The starting design was a 74-residue helical minibinder, modelled with its second and third helices and their adjoining loops lying against the bacterial bifunctional protein HldE. All structures and binding outcomes described here were computed rather than measured.

Target sequence: MTPPLPASPRERIVDLAEAAEFARDRQRRGLRVVFANGCFDVLHAGHVSYLNDARQEGDALIVGINSDRSVREIKGPDRPIVPQEDRAELIAAMEAVDRVVIFDEPTAERCLRTIRPDVHAKGTDYTAETVPEREIARELGIRVAISGAPKTNASKQILRAVREQQTP

Starting binder sequence: MSFEERILKRLRKRAGGNPVLQSLVDFIVPEAEEHGILDNISDKELYEYSKALLKEMGIRDAEEYLDKIFDDDE

This is the structural model for those sequences.
Amino acid sequence: MTPPLPASPRERIVDLAEAAEFARDRQRRGLRVVFANGCFDVLHAGHVSYLNDARQEGDALIVGINSDRSVREIKGPDRPIVPQEDRAELIAAMEAVDRVVIFDEPTAERCLRTIRPDVHAKGTDYTAETVPEREIARELGIRVAISGAPKTNASKQILRAVREQQTP
Amino acid sequence: MSFEERILKRLRKRAGGNPVLQSLVDFIVPEAEEHGILDNISDKELYEYSKALLKEMGIRDAEEYLDKIFDDDE
């Protein structure tokens, strides 16, 4: 039997109403709330870069994850590879991420209308002009940010540091 | 079977069908292989590399996840 995973990531997965309440609470304290969204089907470095950069746009980050049904509609019947609850748990495990919501719609418009973040962050595969939610963001006064610029390759630096610790 | 494939198979077995642990294994090992990290790496080096990688990514409680993947069970 596999030992249980830490409970705290799943505690950060909330419904849309709870996410909105979290956003209001932070905003009443003068804090800036960022919303980011995506399928996040198979974890890769671009996802990590996107979310870490998105967090830098404010003081708290809420991430919307497309449900399994929503992913199938967007990407076809062969997707998603990873079920929505597991995708959400991985994203919630990131230090950058304060709350996660799962949504059924193809775009995050309902999330934006309900959460009303200060910033909507999208990945580098979009421009400010191609973000599907750009019109609703303009209507609600939400700033759109493009997050996830390429990062330096740290893997060899990490391995070098590890090997230096293992001095014979 | 390639060195990468052998490591993946071993670590996936330790993940025990847990989808979160599987996802982490499937991220770590190909990332290490892509950057040439797996050549002549010991299990201790791979653990410490994985820990540093997950902490750089900002994964909370990285050691707790990795201990389940790398520790021997009784």
């Amino acid at each position: 039997m596999t030992p249980p995973l830490p409970a705290s990531p799943r505690e950060r997965i909330v419904d849309l109403a709870e996410a909105a309440e979290f956003a209001r609470d932070r905003q009443r304290r003068g804090l800036r709330v960022v919303f980011a969204n995506g399928c996040f089907d198979v974890l890769h470095a671009g996802h990590v870069s996107y979310l870490n950069d998105a967090r830098q746009e404010g003081d708290a980050l809420i991430v919307g994850i497309n449900s399994d049904r929503s992913v199938r509609e967007i990407k076809g019947p062969d997707r998603p590879i990873v079920p929505q609850e597991d995708r959400a748990e991985l994203i919630a495990a990131m230090e950058a991420v304060d709350r996660v919501v799962i949504f059924d719609e193809p775009t995050a418009e309902r999330c934006l209308r309900t959460i009303r973040p200060d910033v909507h962050a999208k990945g580098t595969d979009y421009t400010a002009e191609t973000v599907p939610e750009r019109e609703i963001a303009r209507e609600l006064g939400i700033r759109v940010a493009i997050s996830g610029a390429p990062k330096t390759n740290a893997s060899k630096q990490i391995l070098r540091a590890v090997r230096e610790q293992q001095t014979p | 079977m390639s060195f990468e494939e052998r490591i993946l198979k071993r670590l996936r077995k330790r993940a025990g069908g847990n989808p979160v642990l599987q996802s982490l294994v499937d991220f770590i090992v190909p990332e290490a292989e892509e950057h040439g990290i797996l050549d002549n790496i010991s299990d201790k080096e791979l653990y410490e590399y994985s820990k540093a990688l997950l902490k750089e990514m900002g994964i909370r409680d990285a050691e707790e996840y990795l201990d389940k993947i790398f520790d021997d069970d009784e």

Along binder helix 2, Val20 and Leu24 rested on target Leu90, and Phe27 covered target Leu43, His44 and Ala45. Binder Ile37, Glu45 and Tyr49 lined the target helix spanning Ser155 to Arg163. After helix 3, binder Gly58 and Arg60 hydrogen-bonded to the target backbone around Glu95. Each trial was built on and compared with the best design so far, termed the parent sequence.

The first trial changed three loop residues, Asp39 to Trp, Ile41 to Trp and Gly58 to Asn, and predicted affinity decreased sharply. Asp39 and Ile41 had only grazed the target, whereas Gly58 had shared a backbone hydrogen bond with target Glu95. The variant could not be placed reliably, so a strained loop and excess bulk both remained possible causes.

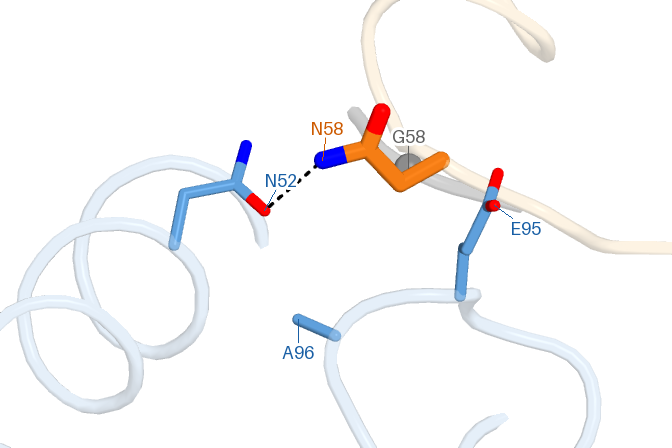
Gly58 to Asn near target Asn52, Glu95 and Ala96, with the old residue in gray, the new in orange and the target's residues in blue. Only one of the repeated predictions is pictured each time, with dashes for its possible hydrogen bonds; some don't hold up in repeat predictions, and the text doesn't count them.

Pro30 to Gln, in helix 2, was predicted to improve binding greatly and was carried forward. Proline had made no lasting contact, and glutamine only brushed target Leu43 and His44, although binder Met57 now reached Leu43 too. Because proline lacks the amide hydrogen needed for helical hydrogen bonding, its replacement probably steadied the helix presenting Phe27.

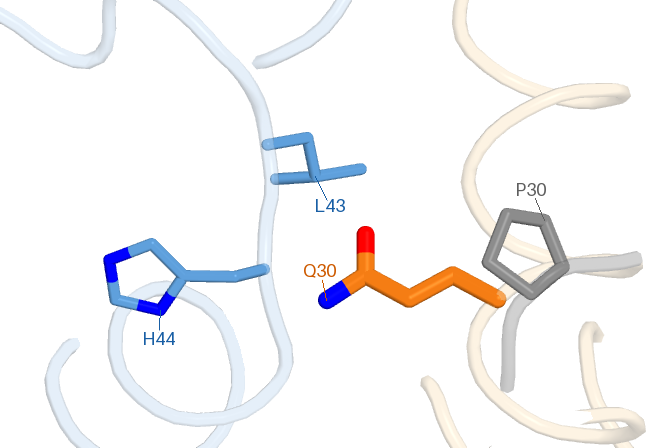
Pro30 to Gln beside target Leu43 and His44.

In the same helix, Leu21 to Trp had a strongly negative predicted effect. Leucine had lain against target Leu5, a contact that tryptophan did not keep, and the bond from binder Met57 to target Asn52 also disappeared. The large indole may have fitted poorly in the space left by leucine.

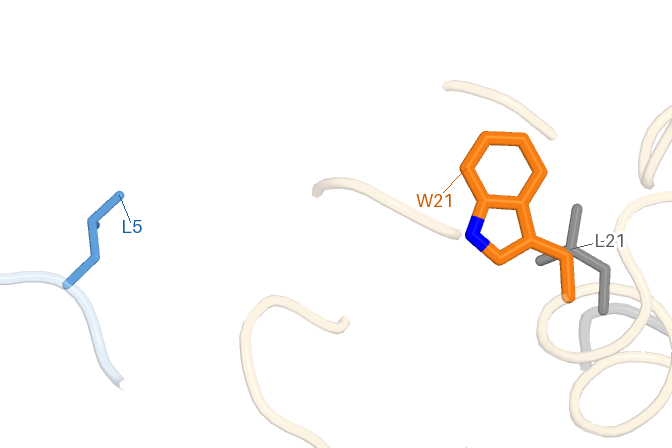
Leu21 to Trp with target Leu5.

Tyr65 to Trp, in helix 4, was expected to hurt. Tyrosine had rested on target Leu5 and Pro6, while tryptophan merely skimmed target Pro9 and Glu89. The larger ring thus appeared to give up a nonpolar contact for little in return.

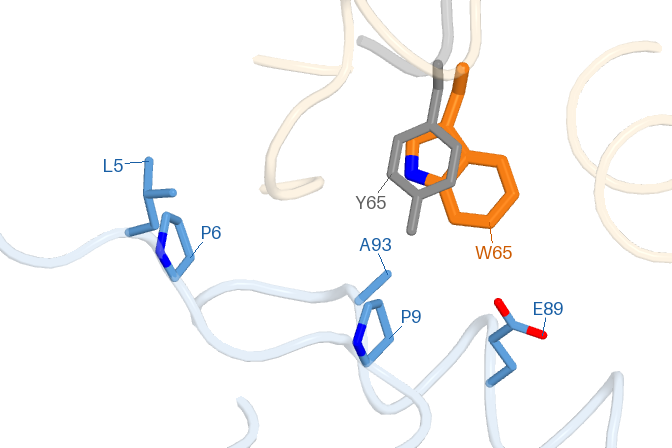
Tyr65 to Trp among target Leu5, Pro6, Pro9 and Glu89.

Pairing Glu31 to Gln in helix 2 with Met57 to Ile in helix 3 left predicted affinity essentially unchanged, and the parent sequence stood. Position 31 stayed at the fringe of the interface. The shorter isoleucine lost target Leu43 but preserved the contact with target Val48 and the backbone hydrogen bond to target Asn52.

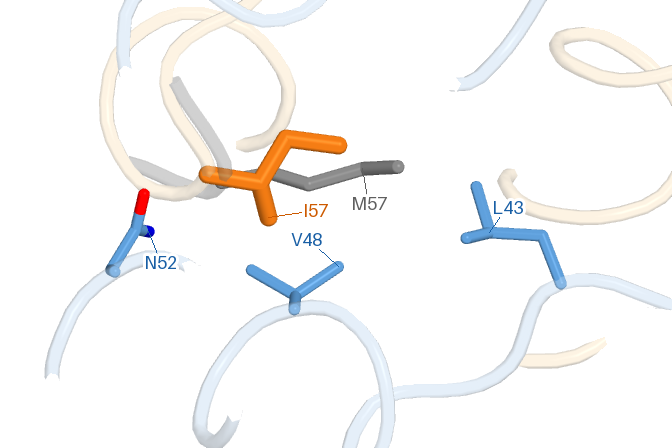
Met57 to Ile with target Leu43, Val48 and Asn52.

The next trial combined His35 to Ala in helix 2 with Leu54 to Phe and Met57 to Ile in helix 3. It was predicted to be helpful, and all three substitutions entered the parent sequence. The contacts did not explain why: alanine gave up histidine's hydrogen bonds to target Thr152 and Ser155, isoleucine again lost target Leu43, and neither residue at 54 engaged the target. Alanine's preference for helices or a better-filled binder core may have contributed.

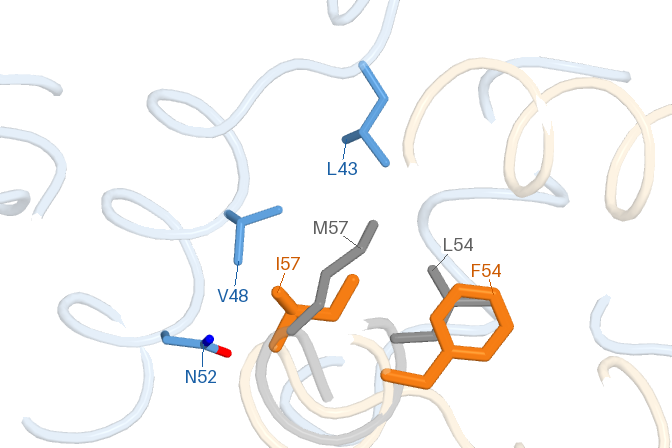
Met57 to Ile and Leu54 to Phe, shown with target Leu43, Val48 and Asn52.

The loop substitutions Asn40 to Ser and Ser42 to Thr, made alongside the reversion of Ile57 to Met, were predicted to impair binding. Methionine recovered target Leu43, but position 40 lost its backbone hydrogen bond to target Arg163, and position 42 remained out of contact. The loop changes may have cost more than methionine restored.

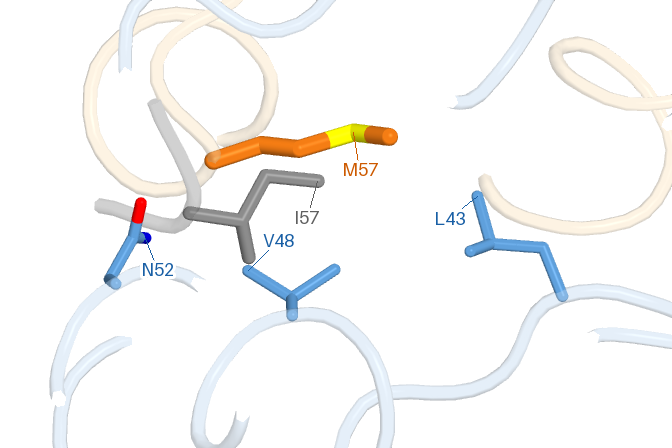
Ile57 to Met beside target Leu43, Val48 and Asn52.

With Phe27 to Leu in helix 2, plus Ile41 to His and Arg60 to Met in the loops, predicted affinity decreased steeply. Phenylalanine had spanned target Leu43, His44, Ala45 and Val48, of which leucine reached only His44. Binder His41 let go of target Leu159. Met60 retained the backbone-to-backbone bond with target Ala93 but lacked arginine's side-chain donors for the backbone of target Met94, Glu95 and Val97. Any of these losses could have mattered.

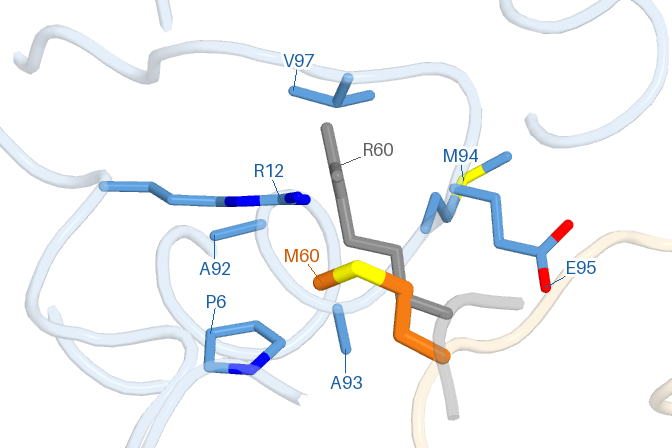
Arg60 to Met amid target Arg12, Ala93, Met94, Glu95 and Val97.

Leu21 to Phe and Ala35 to Ile in helix 2, with Ile37 to Val in the following loop, were expected to hurt considerably. Phe21 kept target Leu5 and added Pro3, while Ile35 settled against target Ser155, Lys156 and Leu159. Val37, however, held only Leu159 of those three, and binder Ile41 lost its contact there. The added bulk perhaps displaced a loop that had already fitted well.

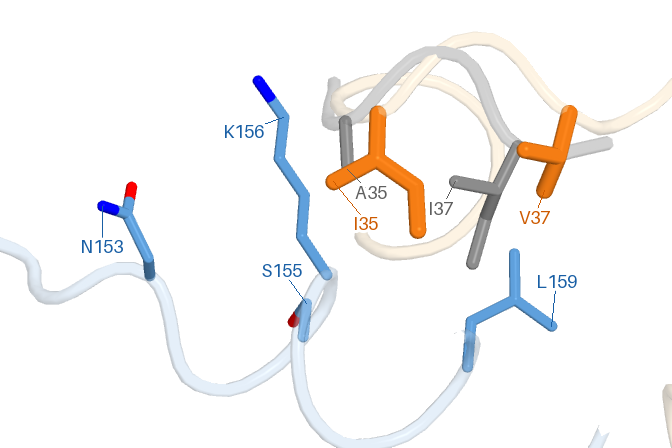
Ala35 to Ile and Ile37 to Val near target Asn153, Ser155, Lys156 and Leu159.

For Glu31 to Asn, Ile59 to Arg and Glu64 to Arg together, the predicted effect was severely negative. Glu31 and the loop residue Ile59 had made only marginal contacts, and Glu64 in helix 4 had touched target Pro6. No dependable binding arrangement emerged. One possible cause was the extra positive charge around binder Arg60, which already lay close to target Arg12.

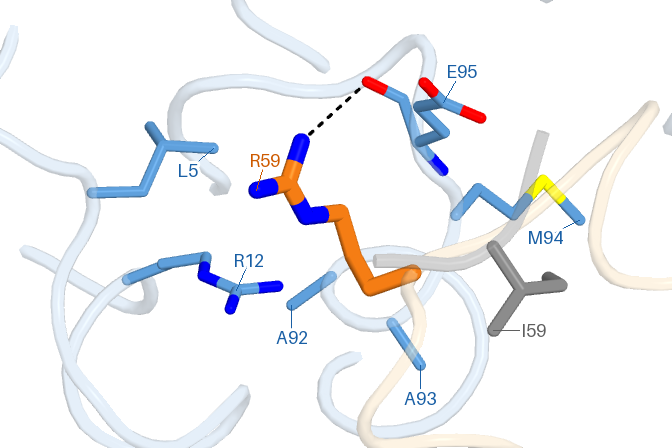
Ile59 to Arg with target Arg12, Ala93, Met94 and Glu95.

Leu21 to Ile alone was predicted to be harmful. The contact with target Leu5 vanished, as did those of binder Asp61 and Glu64 with target Pro6. Since isoleucine matches leucine in size but branches nearer the backbone, this helical position seemed sensitive to shape, consistent with the trials of tryptophan and phenylalanine there.

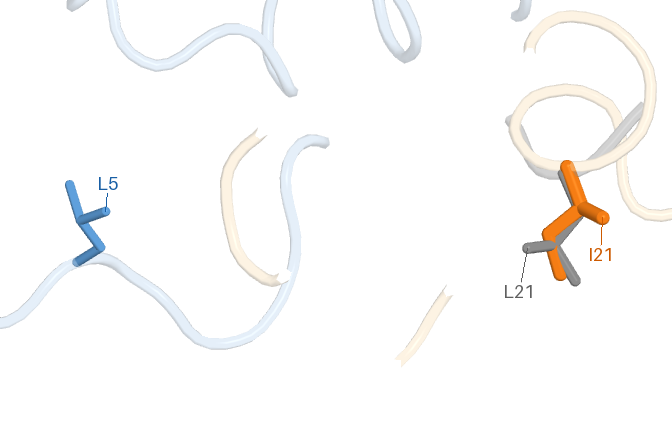
Leu21 to Ile near target Leu5.

Changing Lys9 to Glu in helix 1 and Asp26 to Asn in helix 2 decreased predicted affinity. Neither position had a persistent target contact before or after, so the interface offered no explanation.

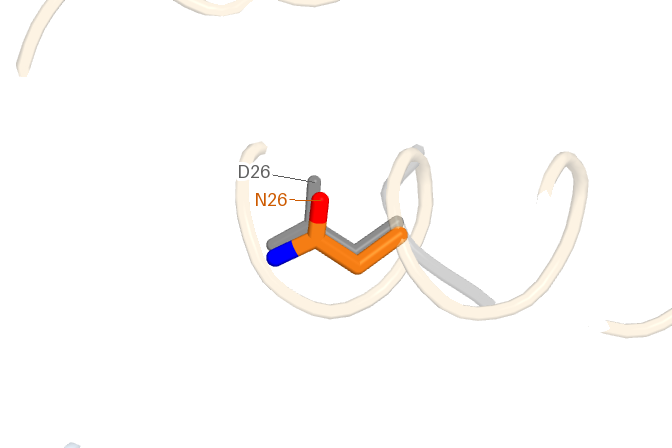
Asp26 to Asn, with no target residue near enough to draw.

Phe3 to Arg in helix 1 and Pro19 to Met in helix 2 were together expected to help, and both were retained. Position 3 stayed clear of the target. Methionine kept proline's contact with target Asp86 and extended to target Val82, while new hydrogen bonds joined binder Glu34 to target Asn153 and binder Arg60 to target Ala92. The longer nonpolar side chain plausibly contributed, though the trial did not separate the two substitutions.

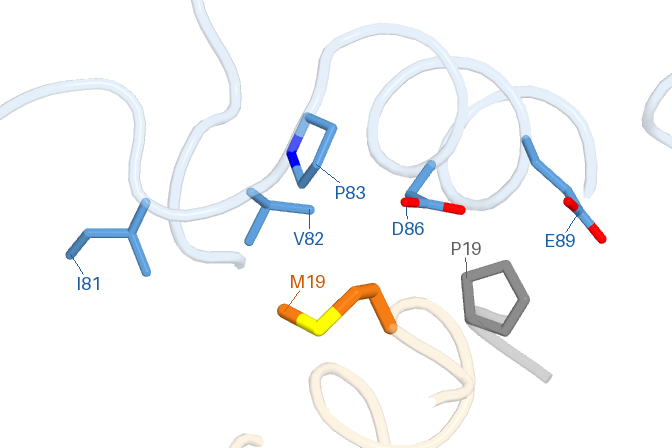
Pro19 to Met alongside target Ile81, Val82, Pro83 and Asp86.

On its own, Glu31 to Gln was predicted to be harmless but no improvement, and it was not adopted. The backbone hydrogen bond to target Asn153 survived while the side-chain bond was lost, suggesting that the carboxylate added little.

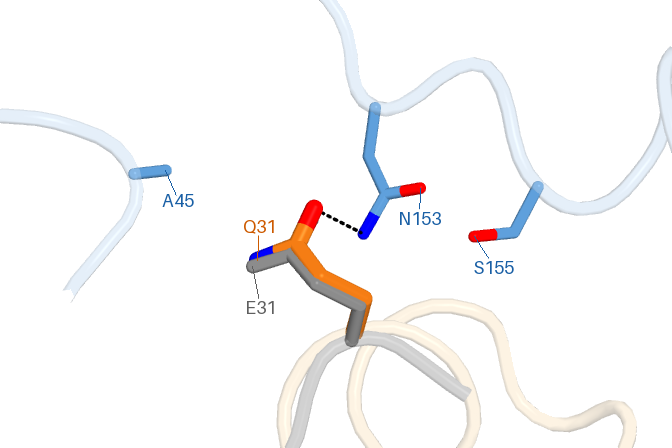
Glu31 to Gln with target Ala45, Asn153 and Ser155.

A trial of Val20 to Asn, Ile41 to Val and Arg60 to Pro was predicted to impair binding drastically. In the parent sequence, Val20 had leaned on target Asp86 and Glu89, Ile41 had met target Leu159, and Arg60 had bonded to the target backbone between Ala92 and Val97. The variant's position on the target was uncertain. Proline can donate neither arginine's side-chain hydrogen bonds nor one from its backbone, making it a likely but unproven cause.

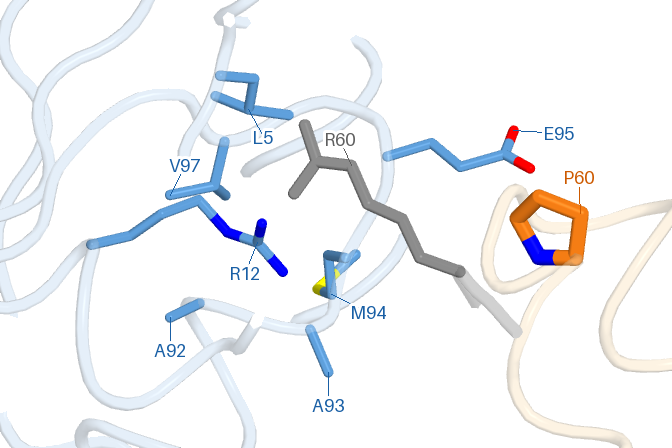
Arg60 to Pro, overlaid on the parent's pose, near target Arg12, Ala93, Glu95 and Val97.

Tyr49 to Lys, Gly58 to Leu and Arg60 to Trp brought a large decrease in predicted affinity. Tyr49 in helix 3 had hydrogen-bonded to target Ser155 and lain against target Ile158, while the two loop residues had gripped the target backbone around Glu95. The modelled complex was too uncertain to show new contacts, but two separate anchoring regions may have been disrupted at once.

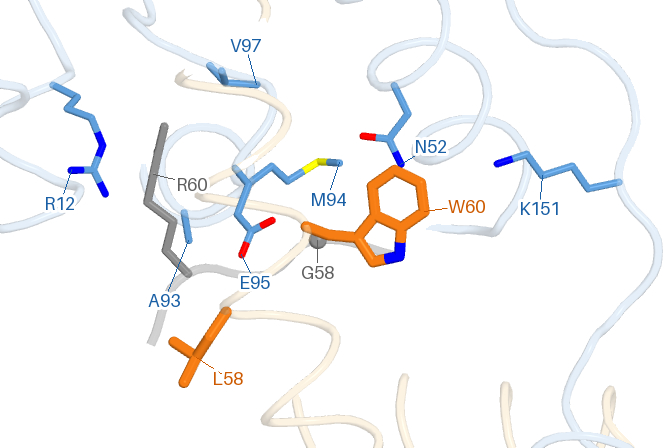
Arg60 to Trp and Gly58 to Leu, superimposed on the parent's pose, with target Arg12, Asn52, Ala93 and Glu95.

Glu48 to Gln in helix 3 and Ile59 to Tyr in the next loop had a negative predicted effect. Gln48 still touched target Val162. Tyrosine replaced isoleucine's glancing contacts with closer ones to target Leu90, Ala93 and Met94, including a hydrogen bond to the Leu90 backbone. Elsewhere, binder Glu34 lost target Asn153 and binder Tyr65 lost target Ala93, so accommodating the ring may have cost more than it gained.

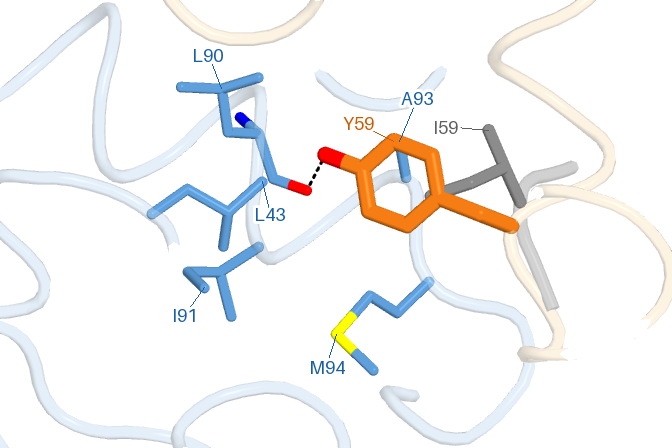
Ile59 to Tyr among target Leu43, Leu90, Ala93 and Met94.

The best design overall carried Phe3 to Arg, Pro19 to Met, Pro30 to Gln, His35 to Ala, Leu54 to Phe and Met57 to Ile. Its interface was modelled with confidence, and it was predicted to bind far better than the starting design.

Final binder sequence: MSREERILKRLRKRAGGNMVLQSLVDFIVQEAEEAGILDNISDKELYEYSKALFKEIGIRDAEEYLDKIFDDDE

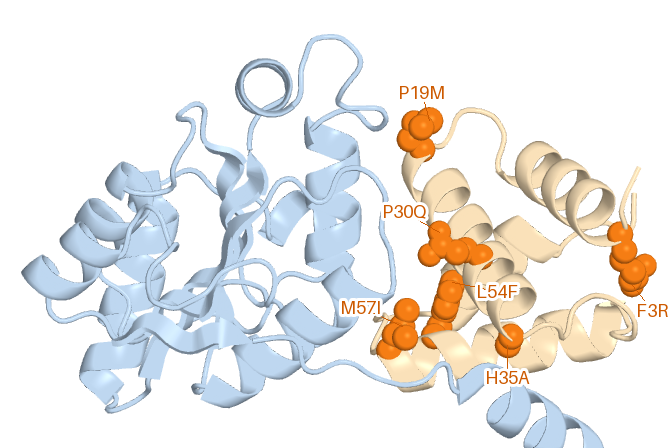
The final complex, with the target in pale blue, the binder in pale orange and side chains that differ from the start as orange spheres.

Taken together, the predictions favored a proline-free helix 2 presenting nonpolar side chains: Met19 toward target Val82, Leu24 toward target Leu90, and aromatic Phe27 over the target patch from Leu43 to Val48, with leucine preferred at binder position 21. Along the target helix from Ser155 to Arg163, they favored keeping the binder's aliphatic Ile37 and Ile41, the ring and hydroxyl of Tyr49, and acidic Glu45 for its salt bridge. Either methionine or isoleucine served at binder position 57, followed by compact Gly58 and by Arg60 as a hydrogen-bond donor to the target backbone. Support for most of these anchors came from modelled contacts or combined substitutions. The predictions disfavored tryptophan at 21 or 65, isoleucine at 21, and combinations that added bulk, positive charge or proline to the binder loop at 58 to 60, even when new contacts formed.